Mutating a nanobody against a Knr4/Smi1-like protein

The starting design is a 119-residue nanobody that sits against a Knr4/Smi1-like domain-containing protein from Bacillota, using all three CDR loops and part of its framework. Every structure and binding effect here is computed, not measured. Residues are numbered sequentially along each chain, not by an antibody scheme.

Target: MYQQNQSIIYPLPTDTLLQEREVAWRVKLPDDYKGFIKKENGVIPSKRYFHFEHNEKVIDRFLSILAISGEKTEEDYDIGVVSTQLEGRIVFDEDNVGMQLIPIAALFGGDFVCLNYVKETENPSICIWYHEESYELEPAIEFLANNFTEFLAMLQD

Starting design: QVKLQESGGGLVQPGGSLRLSCASSVPVSSFDNVGWYRQAPGKQRELVAGINSGGSTYYADSVKGRFTISRDDAKNTVFLQMNSLTTEDTAVYYCNALRFGSGRIEDYWGQGTQVTVSS

Predicted starting complex, target first:
């Protein structure tokens, strides 16, 4: 279980804030992810290691959802802030009006775990986004799990 | 420009100890995370130990209890203390640092330092 209370970033997102983000991003956040982030916003998980195919990665921390009130340090881990810093490297189609990849966890080495909305806007899969292989309008991603709950089940000590 | 410089590698007998240093040209407190990676001949580079801005650490199972990562903000250096070394620890060790919040995500790698454990 993810029990690092000292790493949780407050305030926890409200249902109203999450709905505002869904509108802004033009997606539906899955219920399992919303349940997670409303309790463990920006947490450093105790189970951080996962492997897939012939690759292994370690989570630095989950990203947070904040109502951006000018707090400097905590804003560095905000999904909106990180998404802006990645810019077109998380965009497949610049004419798309909604988010296609939403980063939700930072990994050691600079890669991110993302909600993947490329196929649909309501039931995203989970993928890894590769920092060094991604270019403007050419994100490099790899499938991890069908949903957020399955991704969490991949995490080990 | 940010530069990372590894040092402290060398030849050591099994059971010995080494302390690797990753000196930074900027405050290490400005990094969101720092990781020590190693790459043995014919193998993929692997994360051995990591430390983030909050001080939380990670260790690969193969090194738990033997290696310790630490950060010294006054010296702008991240250390890897390696105890009870075995021949399986022979590799080039690299320091990696990640920084958010400067307008883009930045990652930096050092040049590597060789660790050789042999009798």
């Amino acid at each position: 279980m993810y029990q690092q209370n000292q790493s949780i970033i407050y305030p926890l997102p409200t249902d109203t804030l999450l709905q505002e983000r869904e509108v802004a991003w033009r997606v539906k956040l899955p219920d399992d992810y919303k349940g997670f982030i409303k309790k463990e916003n920006g947490v450093i998980p105790s189970k951080r290691y996962f492997h897939f195919e012939h690759n292994e990665k370690v989570i630095d921390r989950f990203l947070s959802i904040l109502a951006i009130s000018g707090e400097k340090t905590e804003e560095d881990y905000d999904i909106g802030v990180v998404s802006t810093q990645l810019e077109g490297r998380i965009v497949f189609d610049e004419d798309n009006v909604g988010m296609q990849l939403i980063p939700i966890a930072a990994l050691f080495g600079g890669d991110f775990v993302c909600l993947n909305y490329v196929k649909e806007t309501e039931n995203p899969s989970i993928c890894i986004w590769y920092h060094e292989e991604s270019y403007e309008l050419e994100p490099a991603i790899e499938f991890l799990a069908n949903n957020f709950t399955e991704f969490l089940a991949m995490l080990q000590d | 420009q940010v530069k990372l410089q590894e040092s402290g590698g060398g030849l050591v007998q099994p059971g010995g100890s080494l302390r690797l240093s990753c000196a930074s040209s900027v405050p290490v407190s400005s990094f969101d995370n720092v990781g020590w990676y190693r790459q043995a001949p014919g193998k993929q580079r692997e994360l051995v130990a990591g430390i983030n801005s909050g001080g939380s650490t990670y260790y690969a199972d193969s090194v738990k209890g033997r290696f310790t990562i630490s950060r010294d903000d006054a010296k702008n250096t991240v250390f890897l203390q390696m105890n009870s070394l075995t021949t399986e620890d022979t590799a080039v060790y690299y320091c990696n640092a990640l920084r958010f919040g400067s307008g883009r995500i930045e990652d930096y790698w050092g040049q590597g330092t060789q660790v050789t454990v042999s009798s």

The binder's Asn33 and Asn52 hydrogen bond to Asp60 on a target strand, while framework Leu47 and Tyr37 meet the target's Val58, Phe108 and Gly109. From CDR3, Phe100 and Ile105 rest on a largely hydrophobic target patch that includes Tyr77, Leu86 and Phe112. The binder's Asp32, Arg104 and Asp107 lie near the target's Asp76, Arg89 and Glu132, respectively. Each trial is compared with the parent sequence, meaning the best design so far.

Trial 1 changes Arg104 to Tyr in CDR3. Relative to the parent sequence, this makes the nanobody a poorer predicted binder. Arg104 sits near the positive charge of target Arg89, so a neutral side chain might be expected to ease repulsion. The variant has no reliable pose, however, and its contacts cannot explain the loss.

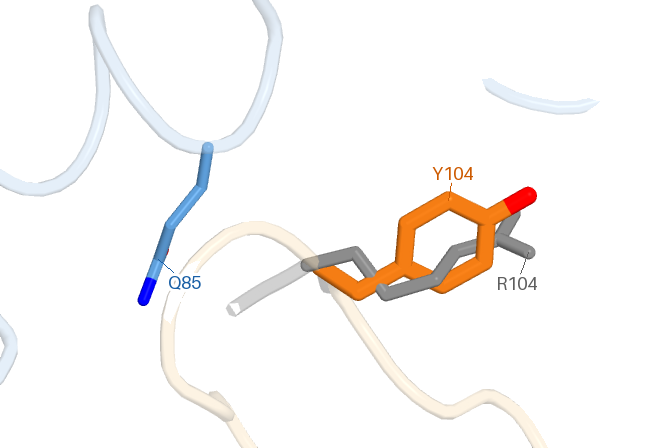
Arg104 to Tyr beside target Gln85, with the old side chain in gray, the new one in orange and the target in blue. Throughout, dashed lines are the polar contacts of just the one model drawn; the text goes by what most predictions agree on, which may be fewer bonds.

Trial 2 evaluates Asn33 to His in CDR1 together with Arg104 to Ser, and the predicted effect is unfavorable. In the parent, Asn33 hydrogen bonds to target Asp60 and lies against both Asp60 and Phe108. The variant cannot be placed with confidence, and this trial alone does not separate the two mutations.

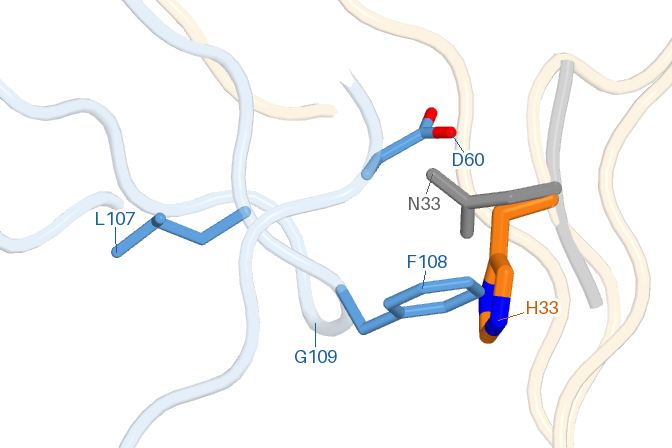
Asn33 to His, laid onto the parent's pose, with target Asp60, Leu107, Phe108 and Gly109.

In trial 3, the Asn52 to Ser variant shows reduced predicted binding. This CDR2 asparagine also hydrogen bonds to target Asp60. Serine is polar but shorter and may not reach the carboxylate, although the new pose is too uncertain to confirm that.

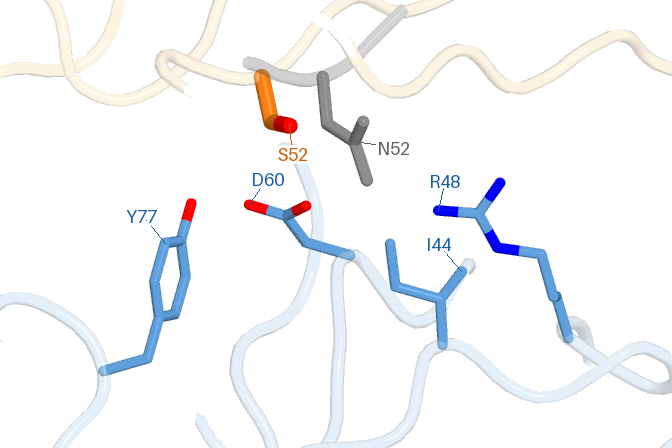
Asn52 to Ser with target Ile44, Arg48, Asp60 and Tyr77.

Trial 4 pairs Asn33 to Ala with Gly103 to Glu, and what the pair does is reduce predicted binding. An alanine side chain cannot hydrogen bond to target Asp60, and glutamate adds bulk and charge where CDR3 only grazes target Gln85. Either could matter, and no dependable pose emerges.

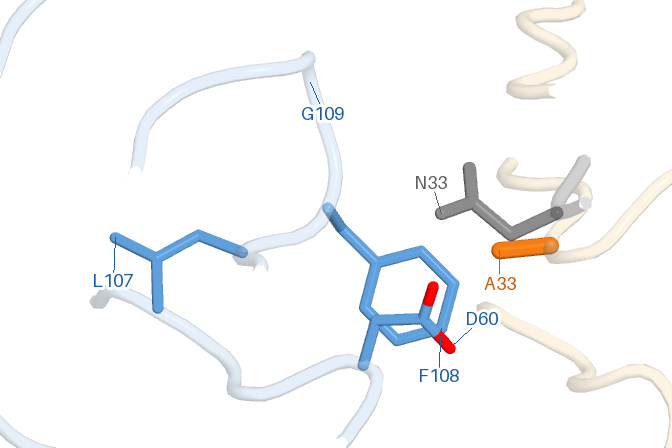
Asn33 to Ala with target Asp60, Leu107, Phe108 and Gly109.

In trial 5, Asn33 to Tyr makes the nanobody a poorer predicted binder than the parent sequence. Its placement is unresolved. Tyrosine can donate a hydrogen bond, but its long ring probably fits badly where a compact amide sits against target Asp60 and Phe108.

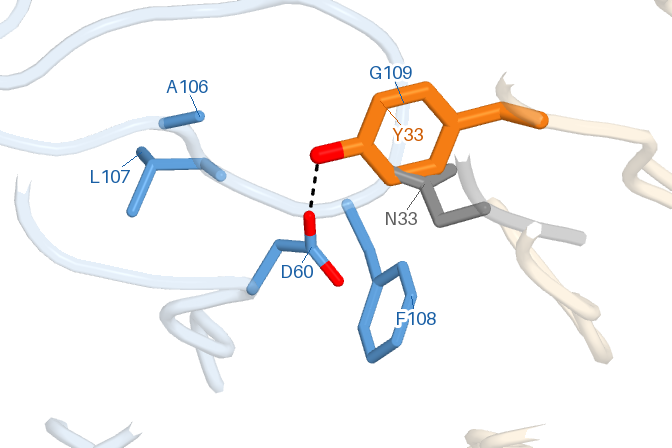
Asn33 to Tyr with target Asp60 and Ala106 through Gly109.

Trial 6 evaluates Ser56 to Arg in CDR2, and the computed call is unfavorable. The small serine rests against Ile44 in a target loop. Arginine may crowd that spot or be repelled by nearby target Arg48, but there is no trustworthy pose to check either idea.

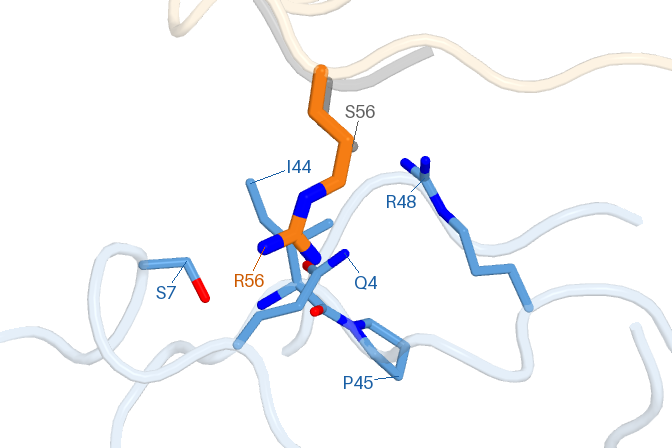
Ser56 to Arg, laid onto the parent's pose, with target residues including Ile44, Pro45 and Arg48.

In trial 7, the variant carrying Tyr58 to Glu and Gly103 to Phe shows reduced predicted binding. Tyr58 in CDR2 covers target Val58, a nonpolar contact that a carboxylate is unlikely to replace. Phenylalanine meanwhile takes the place of a flexible glycine near target Gln85. The new contacts are uncertain, and neither mutation can be singled out.

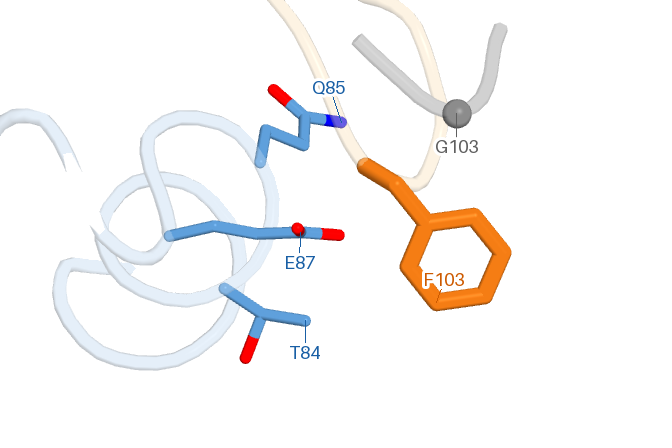
Gly103 to Phe, laid onto the parent's pose, with target Thr84, Gln85 and Glu87.

Trial 8 takes Asn33 to His alone, which lowers predicted binding. The mutation is therefore unfavorable even without the change at position 104 in trial 2. The pose is again unsettled, but losses in every variant with His, Tyr or Ala here suggest that target Asp60 and Phe108 favor both the size and the hydrogen bonding of asparagine.

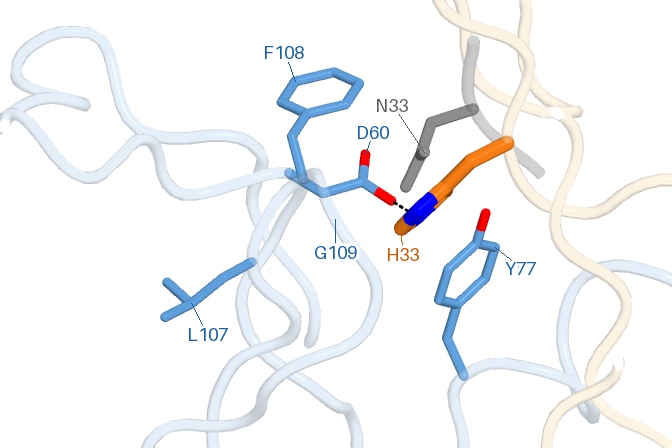
Asn33 to His with target Asp60, Tyr77, Leu107, Phe108 and Gly109.

In trial 9, Val34 to Leu in CDR1 and Asn96 to Tyr in CDR3 together make a poorer predicted binder. The original residues only brush target Phe108 and Gly109, respectively. Both replacements are larger and may crowd this loop, though the variant gives no clear binding arrangement. The starting design is still the parent sequence.

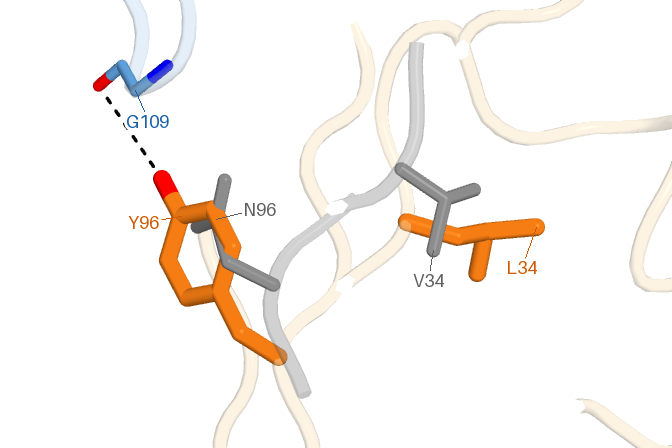
Asn96 to Tyr and Val34 to Leu with target Gly109.

Trial 10 evaluates Asp32 to Asn in CDR1 with Ser102 to Arg in CDR3, and the predicted effect is strongly favorable. Asp32 holds a negative charge close to target Asp76. The neutral Asn32 instead settles against target Tyr77 and hydrogen bonds to it through its own backbone, while binder Asn52 gains a hydrogen bond to the backbone of target Asp60. Position 102 makes only glancing contact with target Gln85 before and after. Relief of charge repulsion at position 32 is the likelier explanation, but neither mutation is isolated. Both are carried into the new parent sequence.

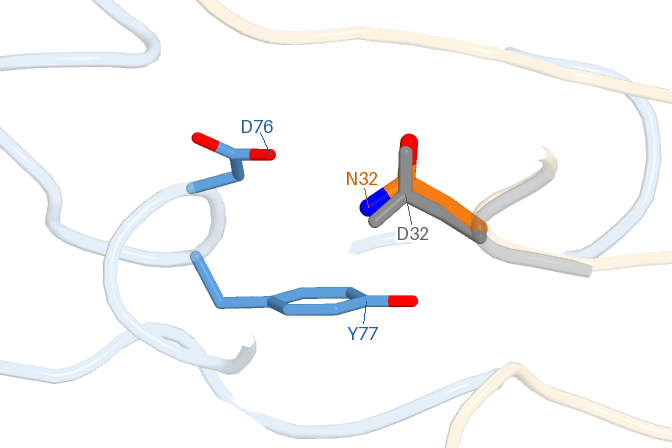
Asp32 to Asn with target Asp76 and Tyr77.

In trial 11, the Gly101 to Leu variant shows reduced predicted binding. The backbone of this CDR3 glycine hydrogen bonds to Gln85 on a target helix, whereas leucine hardly meets that residue. The bond from binder Asn52 to the target's Asp60 backbone also disappears. Glycine may permit a loop shape that is harder to reach with a bulky side chain.

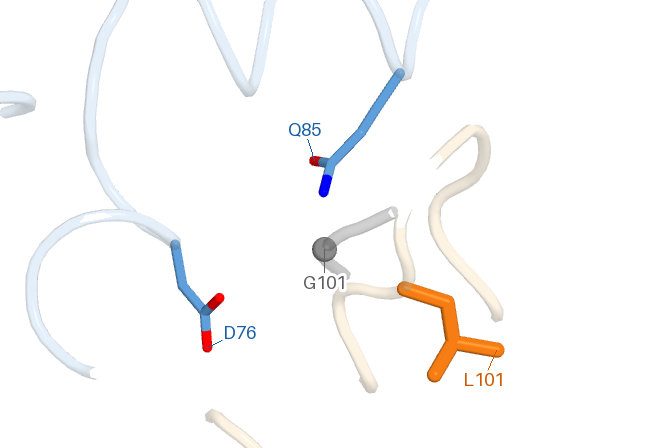
Gly101 to Leu with target Asp76 and Gln85.

Trial 12 combines Gly101 to Tyr with Ile105 to Leu, and the effect is to weaken predicted binding. Tyr101 loses the bond to target Gln85 and finds no lasting partner. Leu105 keeps the contacts with target Leu86 and Phe112 and adds Gly110 and His131. Binder Phe100 trades target Tyr77 for Gln85, and binder Asn52 again loses its bond to the Asp60 backbone. The resemblance to trial 11 points toward the missing glycine, leaving the separate effect of Leu105 unknown.

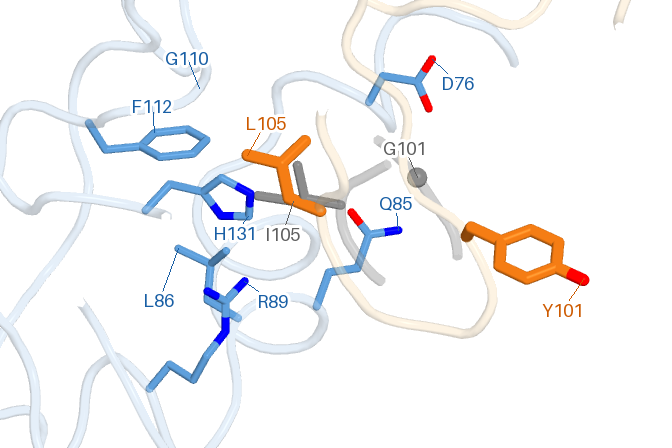
Ile105 to Leu and Gly101 to Tyr with target residues including Gln85, Leu86, Phe112 and His131.

In trial 13, Asp107 to Asn in CDR3 makes the nanobody a better predicted binder than the parent sequence. Asp107 leans on target His131, close to the negative charge of Glu132. Asparagine keeps the His131 contact and hydrogen bonds to both Glu132 and the backbone of target Gly109. Framework Tyr37 also gains a bond to the backbone of target Phe108. An amide has nearly the shape of a carboxylate but can donate hydrogen bonds, so it plausibly turns a repulsive neighbor into a partner. Asn107 joins Asn32 and Arg102 in the parent sequence.

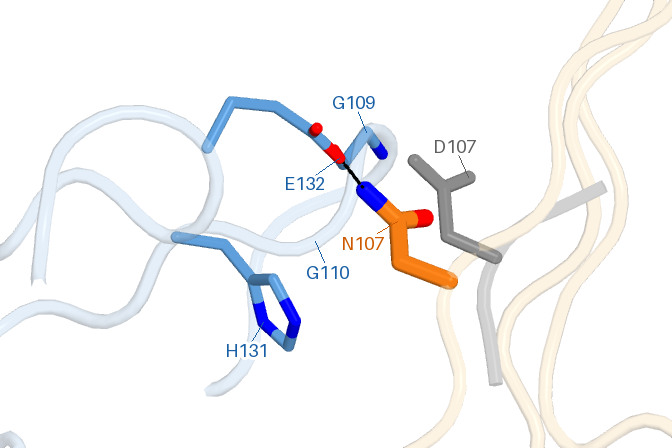
Asp107 to Asn with target Gly109, Gly110, His131 and Glu132.

Trial 14 evaluates Asn32 to Ile with Asn52 to Phe, and the computed call is strongly unfavorable. Ile32 touches target Asp60 and Tyr77 but lacks the backbone hydrogen bond to Tyr77. Phe52 lies against target Arg48, Asp60 and Phe108 and gives up the hydrogen bond to Asp60. The wider interface shifts too: binder Ser56 and Thr57 lose their contacts with target Ile44 and Arg48, while binder Gln44 and Tyr58 gain bonds to target Asn55 and Glu56. Surrounding the charged Asp60 with nonpolar groups is a likely cost, though each mutation's share is unknown.

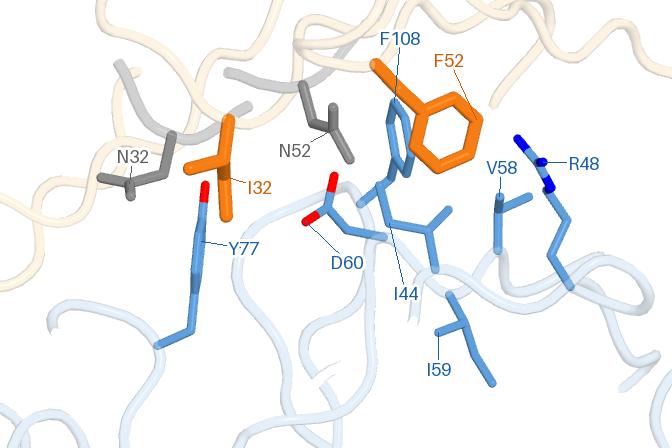
Asn52 to Phe and Asn32 to Ile with target residues including Arg48, Asp60, Tyr77 and Phe108.

In trial 15, the Asn96 to Leu variant shows reduced predicted binding. Both side chains sit against target Gly109, so the direct contact does not explain the result. Elsewhere, binder Tyr37 loses its bond to the target's Phe108 backbone and binder Ile105 leaves target Gln85. These losses may outweigh any relief as framework Glu46 moves away from target Glu56.

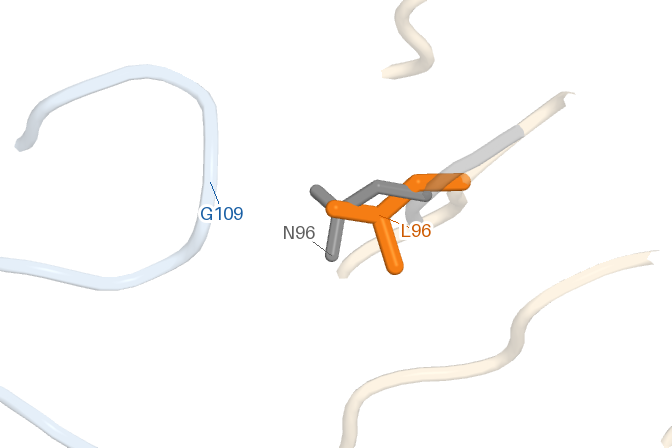
Asn96 to Leu with target Gly109.

Trial 16 pairs Asn96 to Trp with Gly103 to Gln, and what they do is sharply reduce predicted binding. Position 96 still meets target Gly109, and position 103 still only skims target Gln85. Binder Tyr37 again loses its bond to target Phe108, and binder Asn33 loses its packing against target Asp60. Binder Asn32 now bonds to target Tyr77 through its side chain instead of its backbone, and binder Asn52 and Tyr58 pick up contacts with Phe108. The large indole may disturb the fit around that loop, but Gln103 could also contribute.

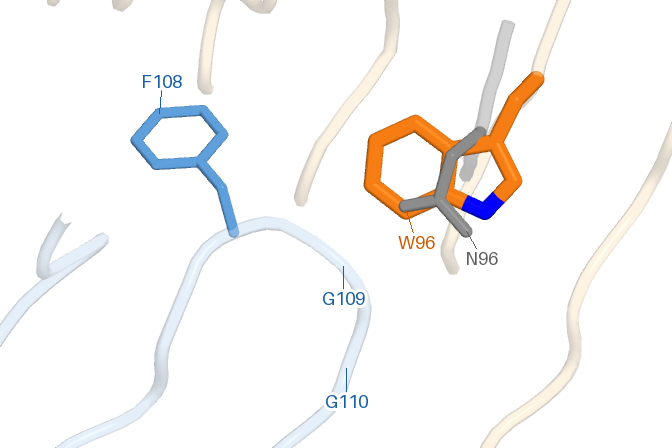
Asn96 to Trp with target Phe108, Gly109 and Gly110.

The best design overall comes from trial 13 and carries Asp32 to Asn, Ser102 to Arg and Asp107 to Asn. It is predicted to bind far better than the starting design, and its interface is modelled with confidence.

Final design: QVKLQESGGGLVQPGGSLRLSCASSVPVSSFNNVGWYRQAPGKQRELVAGINSGGSTYYADSVKGRFTISRDDAKNTVFLQMNSLTTEDTAVYYCNALRFGRGRIENYWGQGTQVTVSS

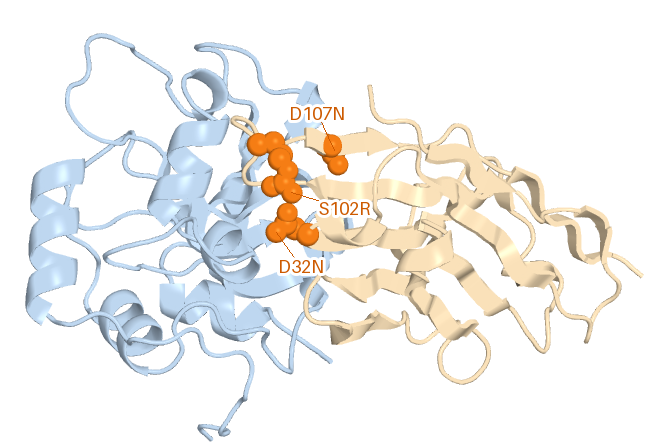
The whole final complex, with the target in pale blue, the binder in pale orange and the side chains that differ from the start as orange spheres.

Against this target, the predictions favor compact, neutral amides opposite the acidic residues. The binder's Asn33 and Asn52 hydrogen bond to target Asp60, Asn107 bonds to target Glu132, and Asn32 replaces an acid near target Asp76. The gain at position 107 is shown on its own, while that at position 32 comes only alongside Arg102.

Around these polar contacts, the favored design keeps hydrophobic and aromatic side chains: Leu47 and Tyr58 on target Val58, Leu98 on target Gly110, Phe100 on target Tyr77, Val82 and Phe112, and Ile105 on target Leu86. Binder Tyr37 hydrogen bonds to the target backbone at Phe108 and Gly109. The predictions also prefer a small serine at binder position 56, asparagine at 96 and glycine at 101.

They disfavor rings or nonpolar groups in place of the asparagines facing target Asp60, and added bulk at binder positions 96 and 101. Every replacement of binder Gly103 also fares worse, though always with a second mutation. Removing a like charge is not enough by itself, since both variants that replace binder Arg104 lose ground. The charge removals that the predictions favor keep the side chain's shape and come with new hydrogen bonds to the target.